The target is a RelE/ParE family toxin of a type II toxin-antitoxin system from Verrucomicrobiaceae. The site is a helical surface where F11, M14, H17 and L32 lie among charged residues, including D7, R10, E15, R18, E29, E36 and E40. Nothing here is measured: the structures are computed, and every binding outcome is inferred from them.

Target sequence: MKVYFTDAARFESMEAHRWYLERSEKAAEGFLTCLEQATEWIAKHPATGRPLSERTRRHLMKVFPYLVIYRILQDAIWIIGVVHEKRDPHHWRHLL

Starting minibinder, 65 residues: SRARERLEGLGPTRLGRRPEYRKYLVELYREARREGDEELADRVARIFDEVVAEVAREARRRASR

Backbone model:
Amino acid sequence: MKVYFTDAARFESMEAHRWYLERSEKAAEGFLTCLEQATEWIAKHPATGRPLSERTRRHLMKVFPYLVIYRILQDAIWIIGVVHEKRDPHHWRHLL
Amino acid sequence: SRARERLEGLGPTRLGRRPEYRKYLVELYREARREGDEELADRVARIFDEVVAEVAREARRRASR
């Protein structure tokens, strides 16, 4: 399936990447690798994420404590959030 | 726009290849969106996508050695 990022999810991915860059270049590269692996996994296995609503799911990234929040629309995957797992859900529940 | 000038001054290729410049991608994106410069915001987003893809490819190459 084709994978798209909303503007919000793209921004969140850039912010997370920047956060790791300020601390460790190796961790920052690891985050991007794991983000790509998560998108590939979701594209191949879209039903494995934990349901948040009828068509919205969450996938926990490996190694990094980030949730990939996504929706399946018109035979495509839309990644609508990339959020730290400890972040208060009220900041992204409006996406559901 | 100030964001457009920074992008052109840094160079899109250099911006994506050097980790110390990659941290400015989110700032350029935020500023382009604030200015309503959607074309610039899309350019920055594509640079980020290319960085993600390149890092993933490099990780795969290392794993196959």
């Amino acid at each position: 399936m084709k994978v798209y990022f909303t503007d919000a999810a793209r921004f969140e991915s850039m912010e997370a990447h920047r956060w790791y860059l300020e601390r460790s270049e190796k961790a920052a590269e690891g985050f991007l690798t794991c983000l790509e692996q998560a998108t590939e996994w979701i594209a191949k296995h879209p039903a494995t994420g934990r349901p948040l609503s009828e068509r919205t799911r969450r996938h926990l990234m490996k190694v990094f404590p980030y949730l990939v929040i996504y929706r399946i629309l018109q035979d495509a995957i839309w990644i609508i959030g990339v959020v730290h797992e400890k972040r208060d859900p009220h900041h992204w529940r409006h996406l559901l | 726009s100030r964001a457009r000038e920074r992008l052109e001054g840094l160079g899109p290729t250099r911006l994506g290849r050097r980790p110390e410049y990659r941290k400015y991608l989110v700032e350029l994106y935020r500023e382009a969106r604030r200015e309503g410069d959607e074309e610039l915001a899309d350019r920055v987003a594509r640079i980020f996508d290319e960085v993600v893809a390149e890092v993933a490819r490099e990780a795969r190459r290392r794993a196959s050695r």

Each variant is compared with the parent sequence, the best design so far, and its mutations are kept only if it improves on that parent.

Is R60->K, at a binder helix 4 residue that forms a salt bridge with target E40, bad news for binding? No, the prediction is neutral. Lysine makes no steady target contact, which suggests that this bridge adds little.

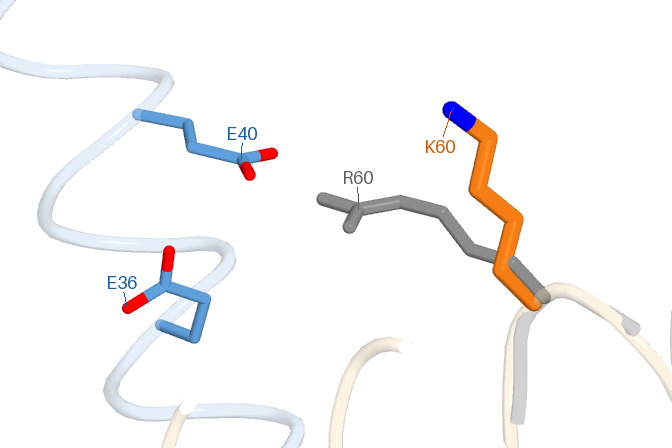
R60->K near target E36 and E40, with the old side chain gray, the new one orange and target residues blue. In every panel, a dashed line is a polar contact in that particular model; only those that persist from model to model count as bonds in the text.

In binder helix 3, R22 grazes target H17, L21 and E29, while Y29 hydrogen-bonds to D7 and rests against F11 and M14. Is binding preserved with R22->F and Y29->L? No, predicted binding is greatly reduced, and no reliable pose emerges. Leucine cannot supply tyrosine's hydrogen bond, but either mutation could be responsible.

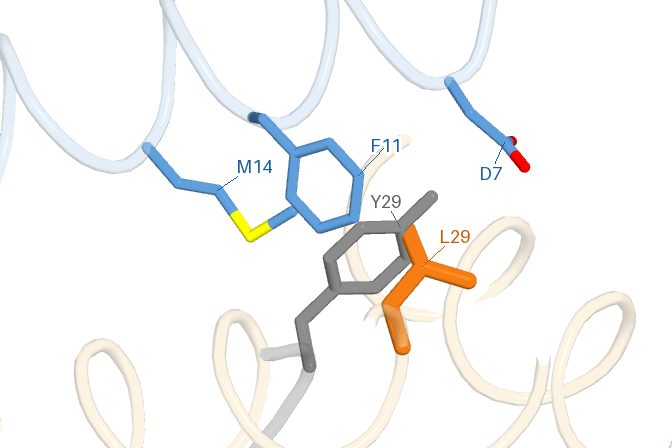
Y29->L with target D7, F11 and M14.

Is binding impaired by F48->W, which enlarges a helix 4 ring lying against target S13, M14, H17 and L32? Not at all; it is predicted to be enhanced. Tryptophan keeps M14, H17 and L32 and reaches R10 in place of S13, so its broader ring probably covers this patch better. W48 joins the parent sequence.

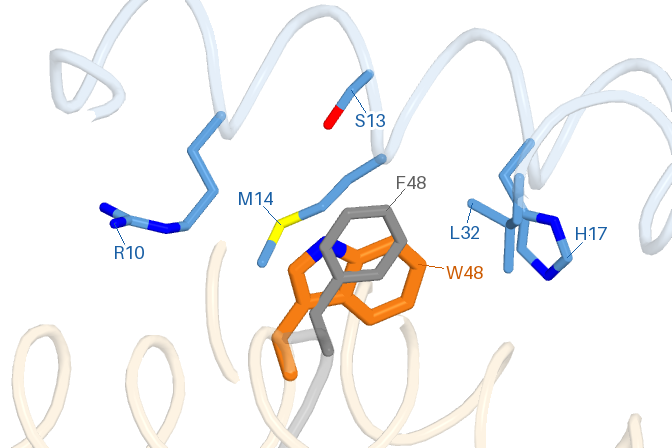
F48->W with target R10, S13, M14, H17 and L32.

If we introduce P12->I in helix 2, where proline has no steady target contact, does binding go down? No, modelled binding holds steady. Isoleucine also stays clear of the target.

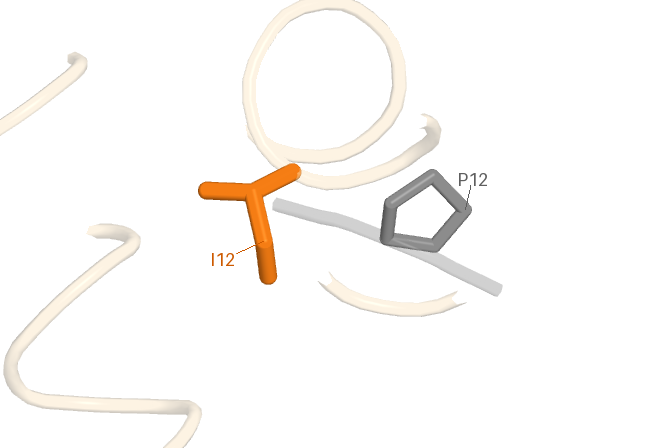
P12->I, with the old binder laid onto the new pose and no target residue close enough to draw.

Binder V52, in helix 4, touches target L32. With V52->L, does the binder become less sticky? Yes, it is predicted to be less sticky. Leucine meets target F5 instead, and binder R22 loses a hydrogen bond to target H17. The longer side chain may shift the fit of the helices.

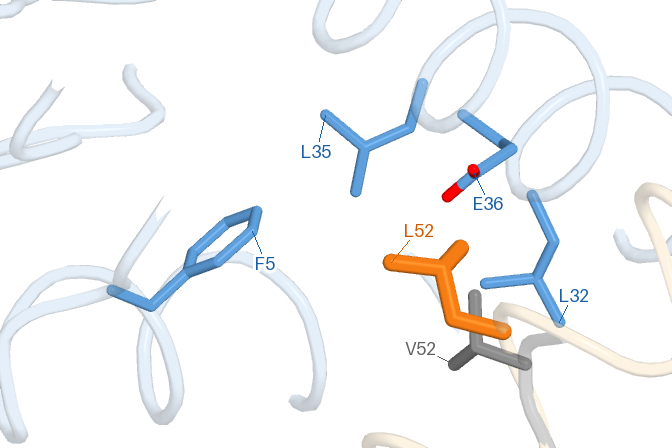
V52->L with target F5, L32, L35 and E36.

Are L40->A and A53->R, at helix 4 positions with no steady target contact, bad news for binding? No, good news: computed binding rises. A40 remains off the interface and R53 only brushes target E36. Charge attraction might help, but the contacts neither explain the gain nor single out one mutation. Both are carried forward.

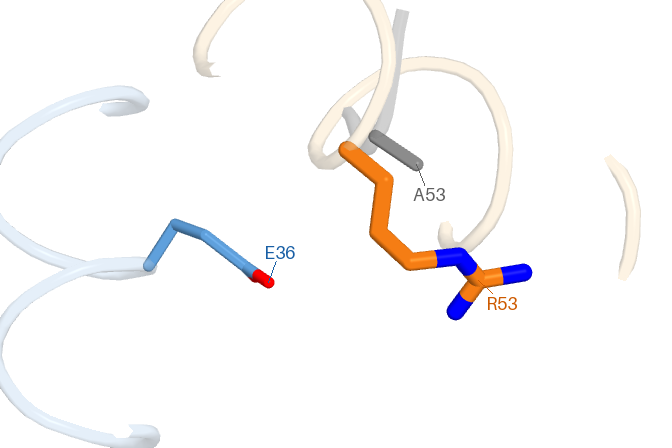
A53->R with target E36.

Is binding preserved with G9->E, at a helix 1 glycine that has no lasting contact with the target? No, it is predicted to be reduced. Glutamate makes no steady contact either. Contacts elsewhere are both gained and lost, leaving the cause unclear.

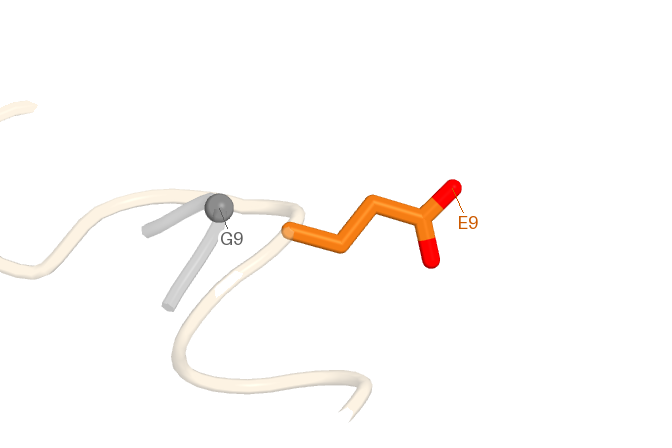
G9->E, with the old binder laid onto the new pose and no target residue near enough to show.

In helix 3, binder R30 forms a salt bridge with target E15 while sitting near the like-charged R18, and binder R33 skims target D7. Is binding impaired by R30->G with R33->Y? Yes, modelled binding is impaired. Glycine scarcely reaches F11, and tyrosine only grazes D7, A8 and F11. The lost bridge or glycine's tendency to loosen helices may matter, though the mutations are not separated.

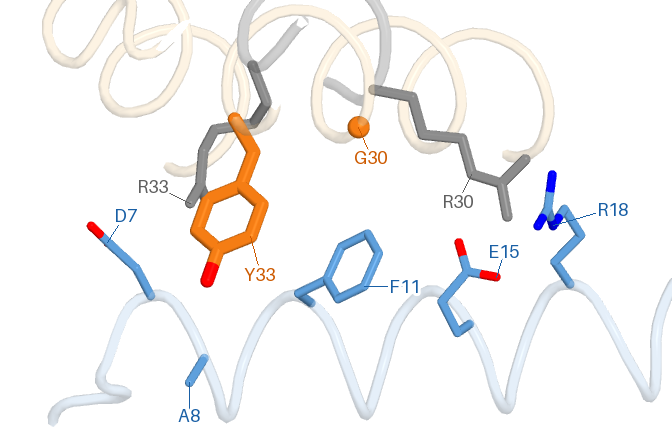
R30->G and R33->Y with target D7, A8, F11, E15 and R18.

If we introduce W48->Y, replacing the ring that covers target R10, M14, H17 and L32, does binding go down? No, it holds about steady in the prediction. Tyrosine lies against M14 and H17 and hydrogen-bonds to H17, which may offset its smaller reach. The parent sequence keeps tryptophan.

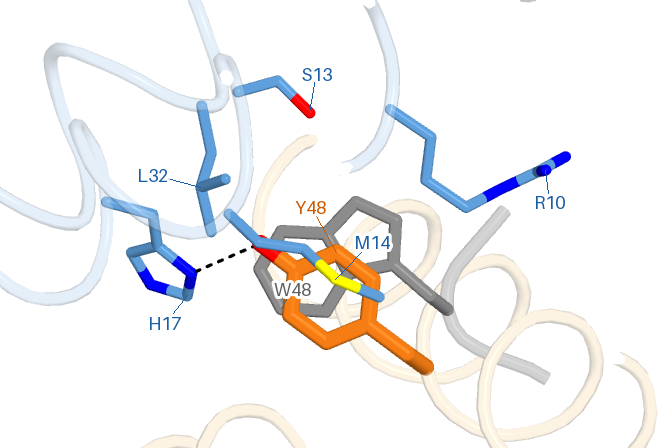
W48->Y with target R10, S13, M14, H17 and L32.

In helix 4, binder A56 sits against target E36, and binder R62 pairs with target E29. With A56->E and R62->I, does the binder become less sticky? Yes, it is expected to be far less sticky, with no dependable pose. Placing glutamate beside E36 and removing a salt bridge are both plausible causes.

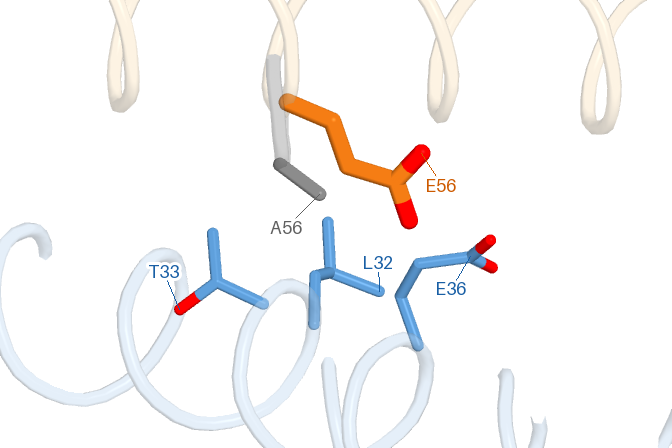
A56->E with target L32, T33 and E36.

Is A56->F alone, at that same alanine facing target E36, bad news for binding? Yes, predicted binding suffers badly. The ring contacts target E36 and E40, while binder V52 loses target L32 and binder R22 loses its hydrogen bond to H17. A bulky nonpolar group probably suits this close, acidic surface poorly.

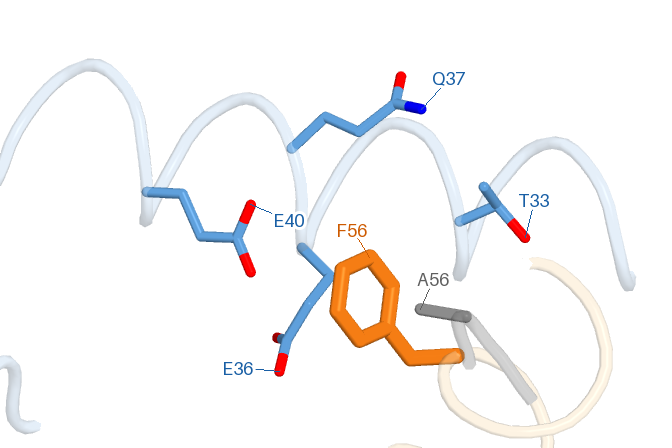
A56->F with target T33, E36, Q37 and E40.

Binder R22 lies along target H17 and hydrogen-bonds to it, and binder W48 spans target R10, M14, H17 and L32. Is binding preserved with R22->N and W48->N? No, computed binding falls sharply, and the binder has no trustworthy placement. Two small polar side chains probably leave too much surface uncovered, though their shares of the loss are unknown.

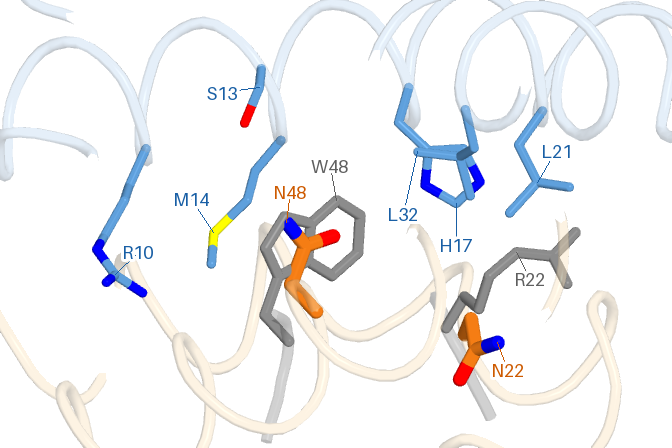
W48->N and R22->N with target R10, S13, M14, H17, L21 and L32.

Is binding impaired by L25->F, at a helix 3 leucine with no steady target contact? Not at all; predicted binding is enhanced. Phenylalanine reaches target M14, and neighbouring binder V26 gains target F11, E15 and R18, although some other contacts go. Aromatic rings pair well with methionine, which may explain the gain. F25 enters the parent sequence.

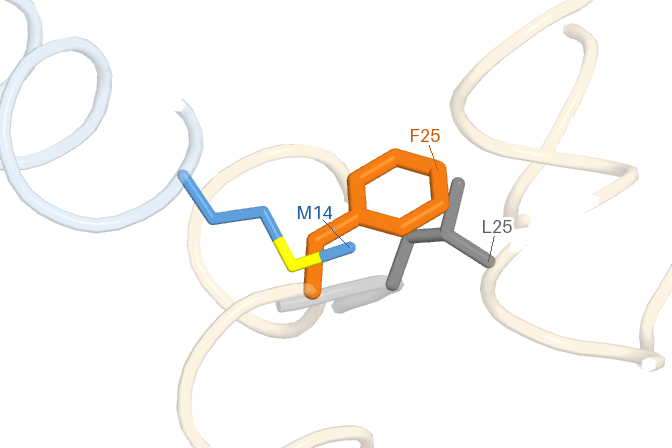
L25->F with target M14.

Binder R22 now rests on target H17 and forms a salt bridge with E29. If we introduce R22->Y, does binding go down? Yes, it is predicted to drop. Tyrosine retains H17 but cannot pair with E29 by charge, the likely source of the loss.

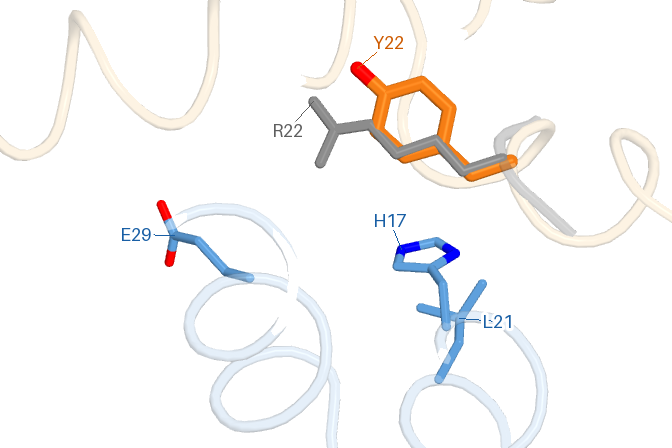
R22->Y with target H17, L21 and E29.

With E27->K, at a helix 3 glutamate that forms a salt bridge with target R18, does the binder become less sticky? Yes, far less sticky, as modelled. Lysine finds no steady target contact. The reversal removes the bridge and probably adds repulsion where binder R30 already sits close to target R18.

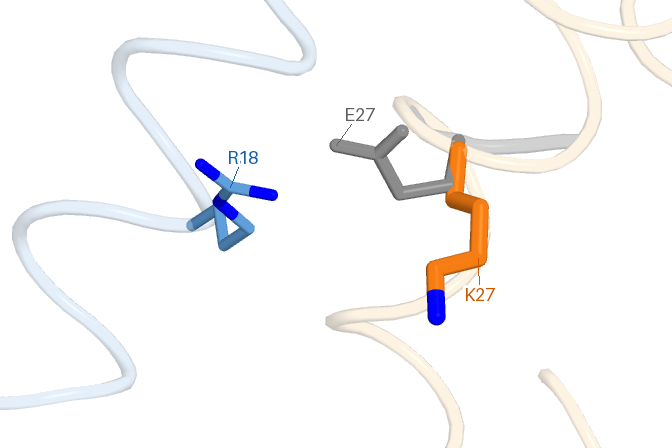
E27->K with target R18.

Binder R22 engages target H17 and E29, while binder W48 covers target R10, S13, M14, H17 and L32. Are R22->Q and W48->F bad news for binding? Yes, computed binding suffers. Glutamine only brushes H17 and L21, and phenylalanine misses R10. Both changes may contribute, in line with the single mutations at these positions.

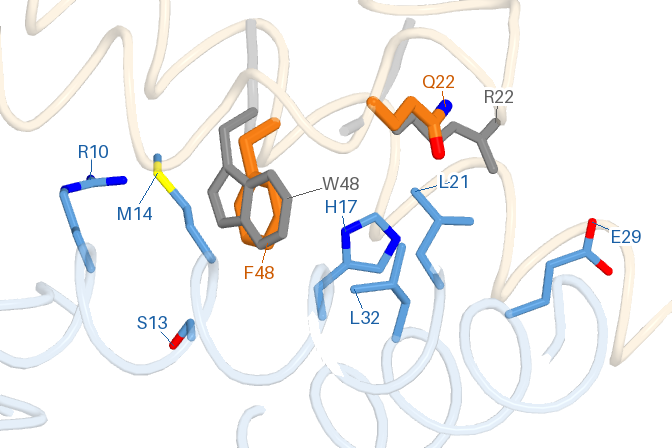
W48->F and R22->Q with target R10, S13, M14, H17, L21, E29 and L32.

Is binding preserved with V55->N, at a helix 4 valine nestled against target E29 and L32? No, it is reduced in the prediction. Asparagine keeps those contacts and adds hydrogen bonds to T33 and the E29 backbone, while binder Y29 loses target R10. The new bonds may not repay the cost of stripping water from an amide beside L32.

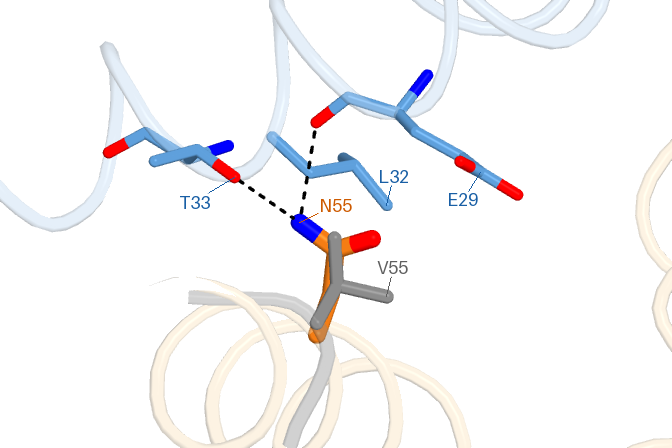
V55->N with target E29, L32 and T33.

The best design carries L25->F, L40->A, F48->W and A53->R. It is predicted to bind far better than the start, and its interface is modelled with confidence.

Final sequence: SRARERLEGLGPTRLGRRPEYRKYFVELYREARREGDEEAADRVARIWDEVVREVAREARRRASR

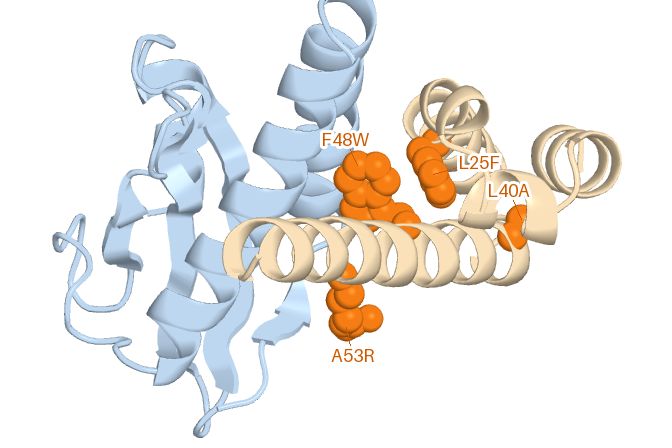
The final complex, with the target pale blue, the binder pale orange and the side chains that differ from the start as orange spheres.

The predictions favor a binder whose helices 3 and 4 lay aromatic and nonpolar side chains over target F11, M14, H17 and L32. Binder position 48 does best with tryptophan, with tyrosine about equal, and position 25 prefers phenylalanine to leucine. Binder V26 and Y29 complete this patch, though neither is tested alone. Along helix 4, compact side chains are favored: valine at 52 and 55, and alanine at 56.

Around that patch, the predictions favor matched charges, most clearly binder E27 against target R18 and binder R22 against target E29. Binder R30, R33 and D49 also pair with target E15, D7 and R10, respectively, while the bridge from binder R60 appears dispensable. A40 and R53 help as a pair, for unclear reasons. The changes to avoid are a positive charge at 27, an uncharged residue at 22, extra bulk at 52 or 56, a polar amide at 55 and glutamate at 9.